# Designing a minibinder against a ciliate protein-disulfide reductase

The target was a protein-disulfide reductase from Oligohymenophorea, possibly a single domain of that protein.

Target sequence: MDSKKEVKEFSLGQTFLGKNGLLDVSPLKTNKVTCLYFSASYCPPCQAFTPLLIDFYNEVNAEDKVLEIILIPFDQTEDEFKIYYKPMPWLAIQLGDERIAKFTSHFKVTKIPKLIVLKQNGEVASGSGRIEVMTDGEDAFHKWRQLVEQ

Starting binder sequence: SLEEELRSIIEVLYKKSEADAKAFLYWAIRQIDPEAELSVLKKMSLEELEDKAMSLFRALGKKKQEEFMAEFRAYLEEAKDLDDNQ

A model of the two together, with the target as the first chain:
């Protein structure tokens, strides 16, 4: 049972949208590196970055699923959200979920796209995931794995 | 000119990083030519990407150039304040 203070500050919750519908998982309690991806379909830099992130995710997870990404969407409508999420191979928070505002505030996200790499205790391992993916490719993941193991 | 403005956008993004300039060019090329494949673009140098983007943009009529430039300006406005520090 998680402590009350850690559930309020660092818990990601348990219900997520996956490719086959809603599922209950505890992303931080796995052996995977977990990232939060703050994004929206209407944002041109997000439109530029998302395909690169999909390639990165598929490359890193080609043999074993070692990376989890959770979309934190800022889309305005369900139709925009569904279209945007459809090509993404990872998890999402559903549009309208109170966690969107809570995570945005907790991680102090002021601009999108933002890719935040989390340690297993919910602390930030890297707030610069977007640029690391763009500059380092798969090597970004290897650096993250080392950071989250510390 | 609109061509000069497009080059200026690329230069501003390059000052942030080569990766930022390339990300914009992948996206911009695919806005004009939806059949362009990202896997092919990712193998190109920045100079090759810039030349491709300029060639596609020049081939557009003036009205289409203005329409796409509005999208490119919006990209730049959002990207100018994007902070992804370590």
């Amino acid at each position: 049972m998680d402590s009350k203070k850690e559930v309020k500050e660092f818990s990601l919750g348990q219900t997520f949208l996956g490719k086959n519908g809603l599922l209950d998982v505890s992303p931080l309690k796995t052996n995977k590196v977990t990232c939060l991806y703050f994004s929206a379909s209407y944002c041109p830099p997000c439109q530029a970055f998302t395909p690169l992130l999909i390639d990165f995710y598929n490359e890193v997870n080609a043999e074993d699923k070692v990376l989890e990404i959770i979309l934190i969407p800022f889309d305005q409508t369900e139709d925009e959200f569904k279209i945007y999420y459809k090509p993404m191979p990872w998890l999402a928070i559903q549009l309208g979920d109170e966690r969107i505002a809570k995570f945005t505030s907790h991680f102090k996200v002021t601009k999108i796209p933002k890719l935040i790499v989390l340690k297993q205790n919910g602390e930030v391992a890297s707030g610069s995931g977007r640029i690391e993916v763009m500059t380092d490719g798969e090597d970004a993941f290897h650096k993250w794995r080392q950071l989250v193991e510390q | 000119s609109l061509e000069e403005e497009l080059r200026s956008i690329i230069e501003v993004l390059y000052k942030k990083s080569e990766a930022d300039a390339k990300a914009f060019l992948y996206w911009a090329i695919r806005q004009i030519d939806p059949e362009a494949e990202l896997s092919v673009l990712k193998k190109m140098s920045l100079e090759e990407l810039e030349d491709k983007a300029m060639s596609l943009f020049r081939a557009l009529g003036k009205k289409k150039q203005e329409e796409f430039m509005a999208e490119f300006r919006a990209y730049l406005e959002e990207a100018k304040d994007l902070d992804d520090n370590q």

All structures and outcomes here were computed rather than measured, so each effect on binding is at best a plausible prediction.

## Helices 2 and 5 of the binder

The first mutant carried A23E. Binder Ala23, in helix 2, only grazed target Ala48, Leu52 and Met134. The result was a large predicted gain, and this mutant became the working design. Glu23 lay against all of those residues and target Phe49, and formed a salt bridge with target Arg130. Its methylene groups probably covered nonpolar surface while its carboxylate met the positive charge. The gain came even though binder Asp81 and Asp84 lost hydrogen bonds to target Lys111 and Ile131, respectively.

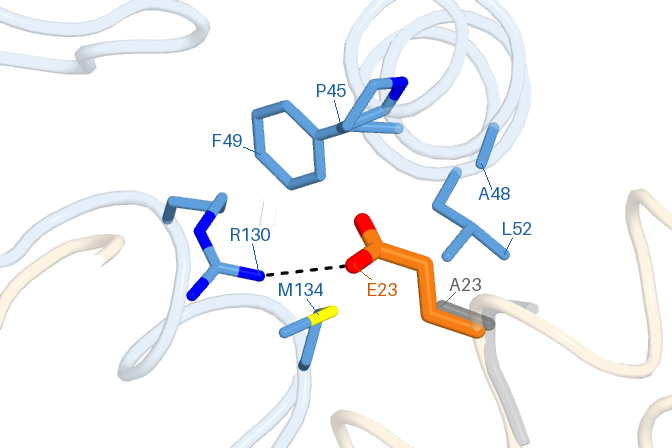
A23E beside target Ala48, Phe49, Leu52, Arg130 and Met134, with the old side chain gray, the new one orange and target residues blue. Here and below, any dashes link polar atoms that lie close in one sampled model; the text goes by what most predictions agree on, which may be fewer bonds.

E23V/E78M replaced that new glutamate along with binder Glu78, which rested on target Pro45 from helix 5. The modelled interface improved, and both changes entered the working design. Val23 kept target Ala48, Leu52 and Met134 but gave up Phe49 and the salt bridge, while Met78 reached target Cys43 as well as Pro45. Binder Lys16 now sat near the similarly charged target Arg130. Methionine plausibly suited a proline and a cysteine better than a carboxylate had, although the credit could not be divided between the changes.

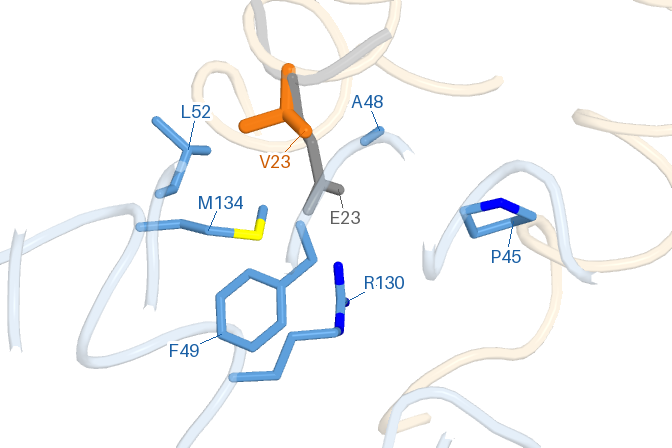
E23V among target Ala48, Phe49, Leu52, Arg130 and Met134.

## From target Asp55 to Pro44 and Pro45

K42Y altered binder Lys42 in helix 3, which leaned on target Leu52 and paired with target Asp55. This was a far poorer predicted binder, and it was discarded. The model could not place it reliably on the target, so there were no new contacts to read. Lysine offers a hydrocarbon stem for a leucine and a charged tip for an aspartate, a combination that the rigid, neutral tyrosine presumably could not match.

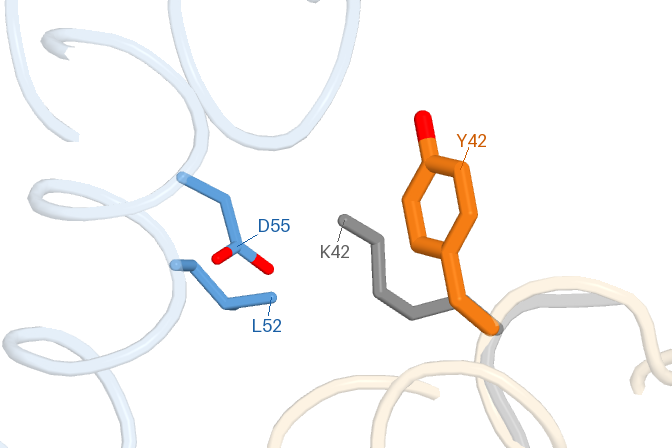
K42Y laid onto the earlier design's pose, near target Leu52 and Asp55.

In S8E/Q31K, the replaced binder residues were Ser8 in helix 1 and Gln31 in helix 2, neither in regular contact with the target. Predicted binding was essentially unchanged, and the working design stood. Glu8 remained clear of the target and Lys31 merely brushed target Gln47, so the new charges apparently had little to act on.

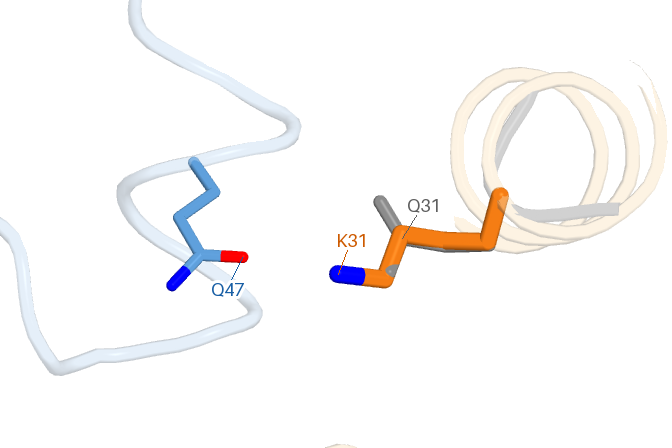
Q31K with target Gln47.

V23Q/Y75R changed binder Val23, seated on target Ala48, Leu52 and Met134, and binder Tyr75, whose ring lay across target Pro44, Pro45 and Ala48 from helix 5. A large predicted loss followed, and the pair was dropped. No dependable binding arrangement emerged. Since position 23 had already accepted a glutamate of similar size, suspicion fell more on putting a charged arginine against the prolines, but neither change was tested alone.

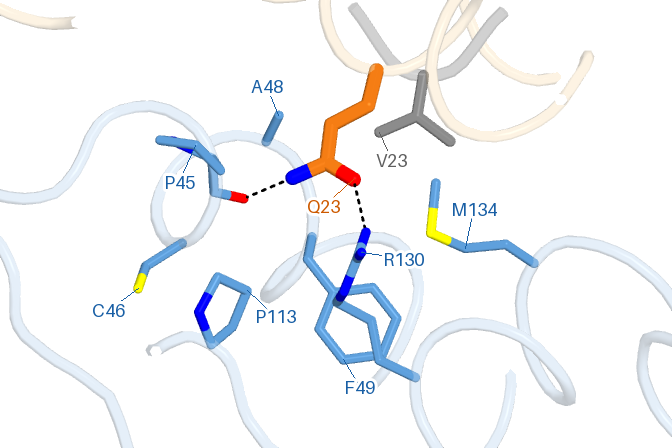
V23Q with target Pro45, Ala48, Phe49, Arg130 and Met134 among its neighbours.

The mutant Y75M/A79Q replaced the same binder tyrosine together with Ala79, which touched target Pro45 one helical turn later. The modelled interface deteriorated sharply, and neither change was kept. Again the binder's placement was uncertain. Flexible methionine may have been a poor substitute for a flat ring, or glutamine may have been too large for the space beside target Pro45.

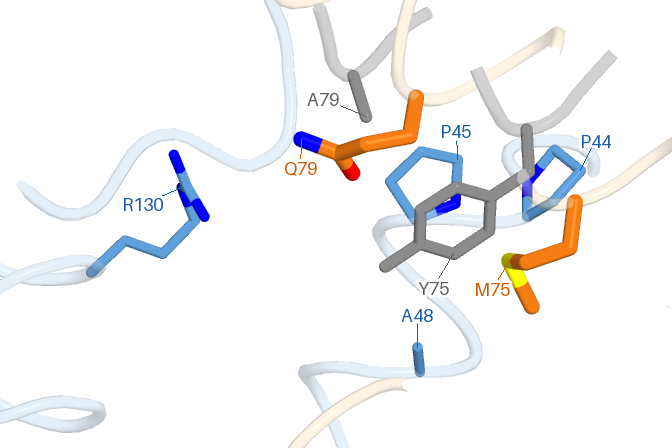
Y75M and A79Q near target Pro44, Pro45, Ala48 and Arg130.

Y75F removed only the hydroxyl from the binder ring that covered target Pro44, Pro45 and Ala48. It made no appreciable difference to predicted binding, and the working design retained tyrosine. Phe75 touched the same target residues, which suggested that the ring was the useful part. Aromatic faces commonly stack well against proline.

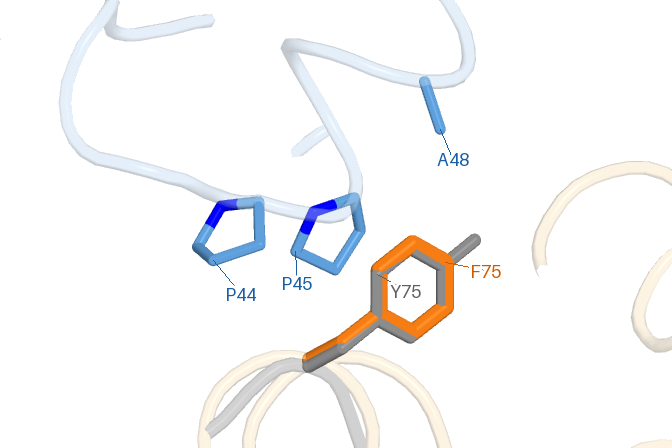
Y75F against target Pro44, Pro45 and Ala48.

Next came K16H/W27L. Binder Lys16, in helix 1, lay near target Arg130, while binder Trp27, in helix 2, covered target Pro44, Gln47 and Ala48 and hydrogen-bonded to Gln47. The predicted loss was large, and the mutant was set aside. His16 made no lasting contact, and Leu27 held only target Ala48. Binder Ala79 and Leu82 also lost contacts, while binder Lys42 gained a salt bridge to target Glu59 and Met78 reached target Pro44. Leucine lacks both the breadth and the hydrogen-bond donor of tryptophan, making it the likelier cause, though this was not isolated.

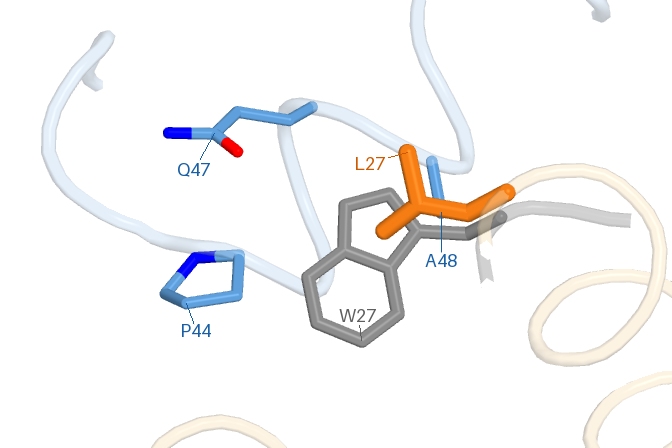
W27L beside target Pro44, Gln47 and Ala48.

## The binder's tail and its outer helix positions

L38Y/D83T combined changes at opposite ends of the site. Binder Leu38, in helix 3, sat against target Pro51 and Leu52, and binder Asp83, in the tail loop, formed salt bridges with target Lys114 and Arg130. The mutant was a poorer predicted binder and was not adopted. Tyr38 kept only target Pro51, and Thr83 made a backbone hydrogen bond to target Lys114 in place of the bridges. Binder Asp84 picked up target Ser128, Arg130 and Ile131, including a salt bridge to the arginine, which may have partly offset the missing charge.

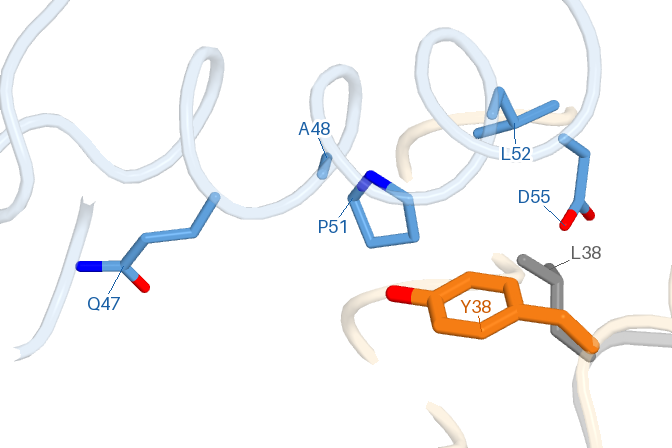
L38Y near target Pro51, Leu52 and Asp55.

A19R/L82E put charges at binder Ala19, which touched target Met134 from helix 2, and at binder Leu82, a tail residue nestled against target Lys111, Ile112, Pro113 and Arg130. The modelled interface deteriorated greatly, so the working design stayed as it was. Arg19 reached target Thr135 as well as Met134, but Glu82 only skimmed target Lys111. Binder Asp83 lost its bridge to target Arg130, and binder Ala79 left target Pro45. Despite the positive charges nearby, position 82 seemed to need a nonpolar side chain, although Arg19 may have shared the blame.

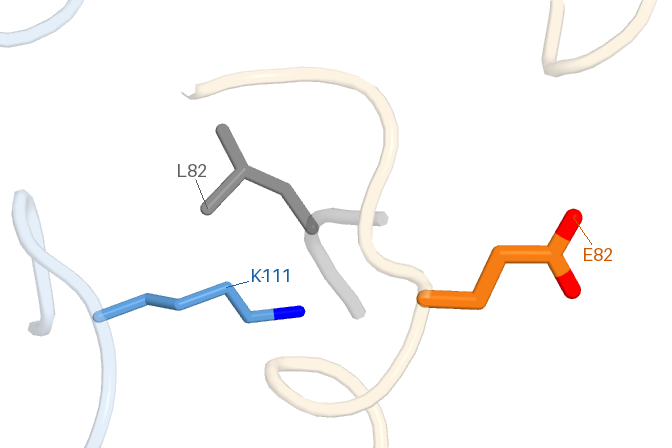
L82E near target Lys111, with the old binder laid onto the new pose.

V12D introduced a charge at binder Val12, a helix 1 residue with no consistent target contact. Predicted binding stayed about level, and the change was not carried forward. Asp12 was likewise out of contact, which probably explained the indifference.

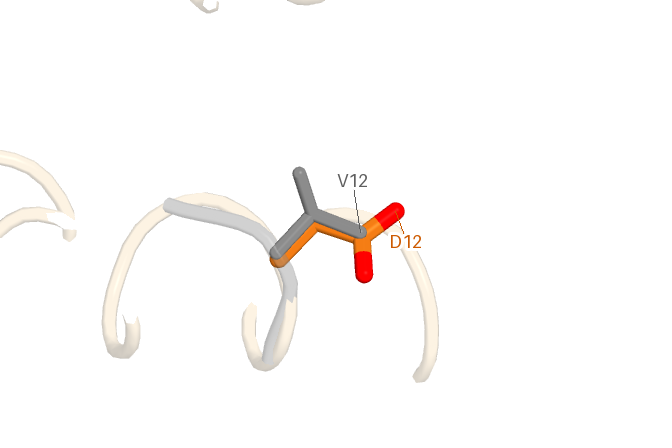
V12D, with no target residue close enough to be drawn.

With V23A/F68K, binder Val23, which contacted target Ala48, Leu52 and Met134, reverted to alanine, and binder Phe68, a helix 5 residue off the interface, became lysine. There was neither a clear predicted gain nor a clear loss, and the working design was kept. Ala23 touched its target neighbours only lightly, and Lys68 stayed out of contact. Valine's extra bulk thus seemed dispensable here. That hinted that binder Met78 supplied much of the advantage over the starting design, assuming F68K was itself neutral.

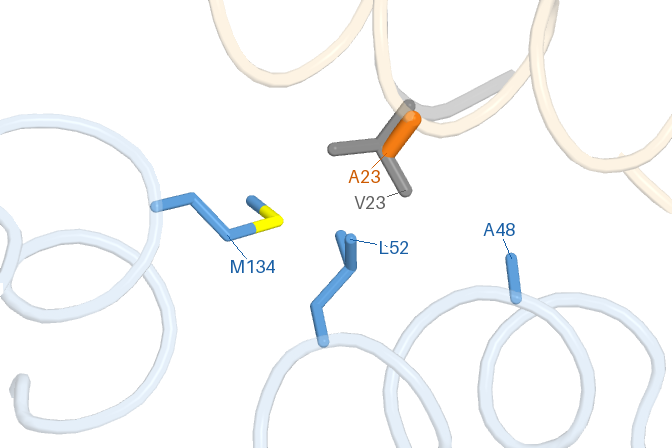
V23A with target Ala48, Leu52 and Met134.

K42H/L82D revisited binder Lys42, the partner of target Leu52 and Asp55, and binder Leu82, which lay along target Lys111 to Pro113 and Arg130. The outcome was a large predicted loss, and both changes were rejected. His42 had no salt bridge and scarcely met target Leu52, while Asp82 only grazed target Lys111. Once more, binder Ala79 lost target Pro45 and binder Asp83 lost its bridge to Arg130. Either change could have been responsible, but the recurring pattern suggested that an acid at position 82 loosened the tail.

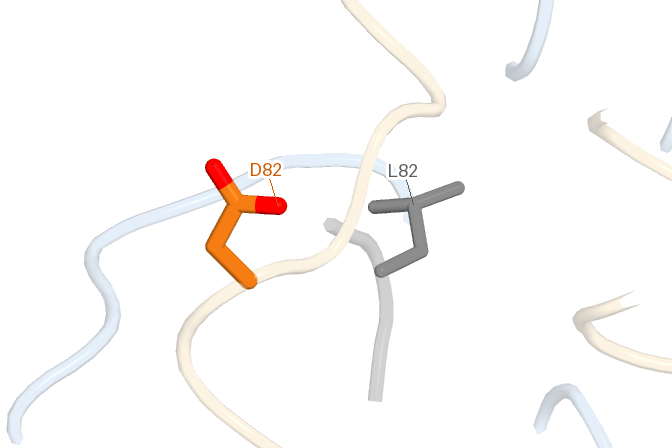
L82D, with the old binder laid onto the new pose and no target residue near enough to be drawn.

D20S/D83N neutralized binder Asp20 in helix 2, salt-bridged to target Arg130, and binder Asp83, bridged to both target Lys114 and Arg130. This mutant was a much poorer predicted binder and went no further. The model found no trustworthy position for it. Serine and asparagine can form hydrogen bonds but carry no charge, so the likely problem was the removal of both acidic partners of target Arg130 at once.

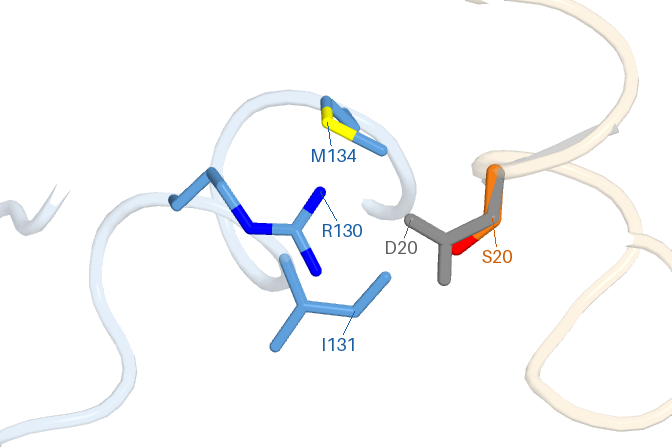
D20S laid onto the earlier design's pose, near target Arg130, Ile131 and Met134.

L82I exchanged the binder leucine that touched target Lys111, Ile112, Pro113 and Arg130 for its isomer. The modelled interface was about as good as before, and leucine remained in the working design. Ile82 held target Pro113 and Arg130 while releasing Lys111 and Ile112. Compared with the acidic substitutions, this suggested that nonpolar character mattered more than exact shape.

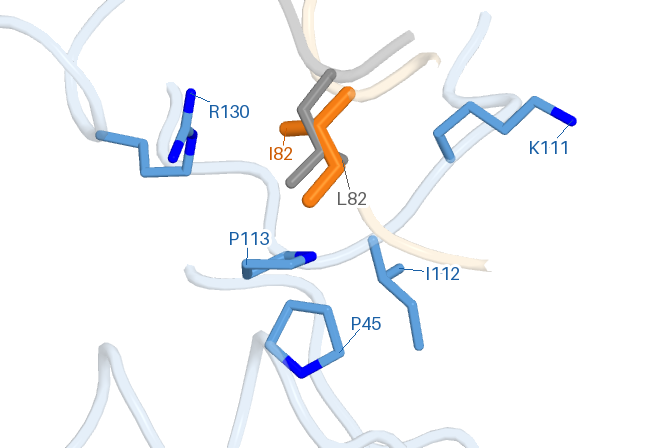
L82I among target Pro45, Lys111, Ile112, Pro113 and Arg130.

## Around target Leu52 and Met134

V23L/A79Y enlarged binder Val23, which faced target Ala48, Leu52 and Met134, and binder Ala79, next to target Pro45. Predicted binding fell steeply, and the mutant was abandoned. Leu23 added target Phe49, but Tyr79 made only glancing contact with Pro45. Elsewhere, binder Lys42 came off target Leu52 and binder Leu82 came off Arg130. The added bulk may have wedged the surfaces apart. Position 79 was the stronger suspect, because position 23 had accommodated the long side chain of glutamate, but the pair could not settle this.

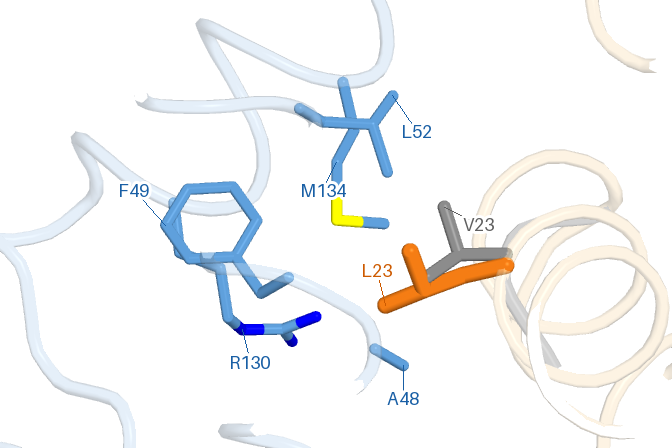
V23L among target Ala48, Phe49, Leu52, Arg130 and Met134.

Y26R replaced binder Tyr26, whose ring rested on target Leu52 from helix 2. It brought a predicted loss and was not retained. Arg26 hardly reached the leucine, and a flexible, charged side chain probably covered that nonpolar surface less well than a ring.

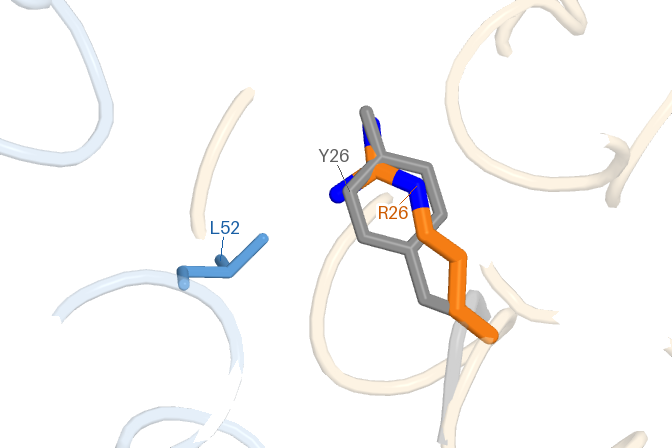
Y26R next to target Leu52.

A19F/Y26I changed binder Ala19, beside target Met134, and binder Tyr26, on target Leu52. The modelled interface deteriorated, leaving the working design in place. Phe19 touched target Met134 and Thr135, whereas Ile26 lost steady contact altogether. Binder Lys16 also moved away from target Arg130. As with Y26R, uncovering target Leu52 was a plausible cause, though a cost from Phe19 could not be excluded.

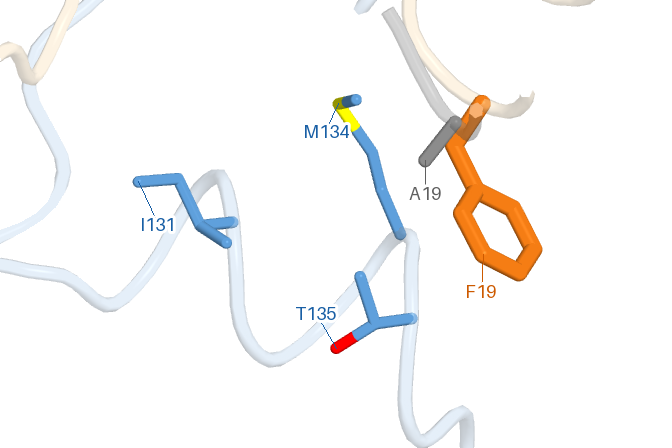
A19F near target Ile131, Met134 and Thr135.

## What the target wants from a binder

The best design overall was the E23V/E78M mutant, which differed from the start by A23V/E78M. It was a far better predicted binder than the starting design, with a confidently modelled interface.

Final binder sequence: SLEEELRSIIEVLYKKSEADAKVFLYWAIRQIDPEAELSVLKKMSLEELEDKAMSLFRALGKKKQEEFMAEFRAYLEMAKDLDDNQ

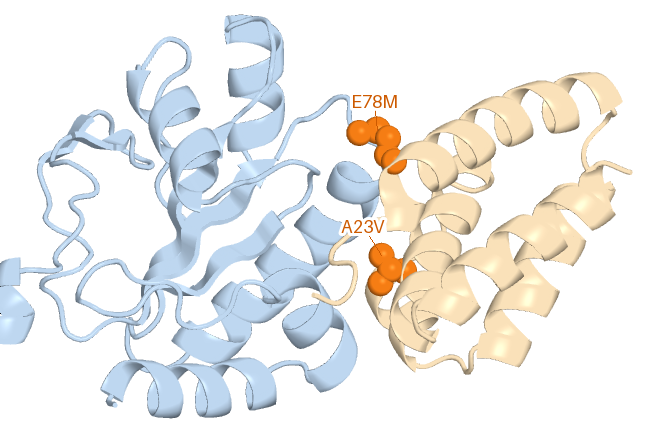
The whole final complex, with the target pale blue, the binder pale orange and the side chains that differ from the start as orange spheres.

The predictions favored aromatic cover for the target's nonpolar helical surface. Binder Trp27 and either tyrosine or phenylalanine at 75 lay over the region of target Pro44 and Ala48, while binder Tyr26, alongside Leu38, covered target Leu52. The best design also had methionine at 78 against target Cys43 and Pro45, and leucine at 82 against target Pro113, where isoleucine served about as well. Position 23 accepted alanine, valine or glutamate, depending on the background.

Around this surface, the predictions favored complementary charges: binder Lys42 for target Asp55, and binder Asp20 and Asp83 for target Arg130, with Asp83 also meeting Lys114. The tested changes at binder positions 8, 12, 31 and 68 made little apparent difference.

The clearest things to avoid, each predicted from a single change, were tyrosine in place of binder Lys42 and arginine in place of Tyr26. Paired changes also warned, less decisively, against losing the rings at 27 or 75, placing an acid at 82, enlarging the alanines at 19 or 79, and stripping target Arg130 of its acidic partners.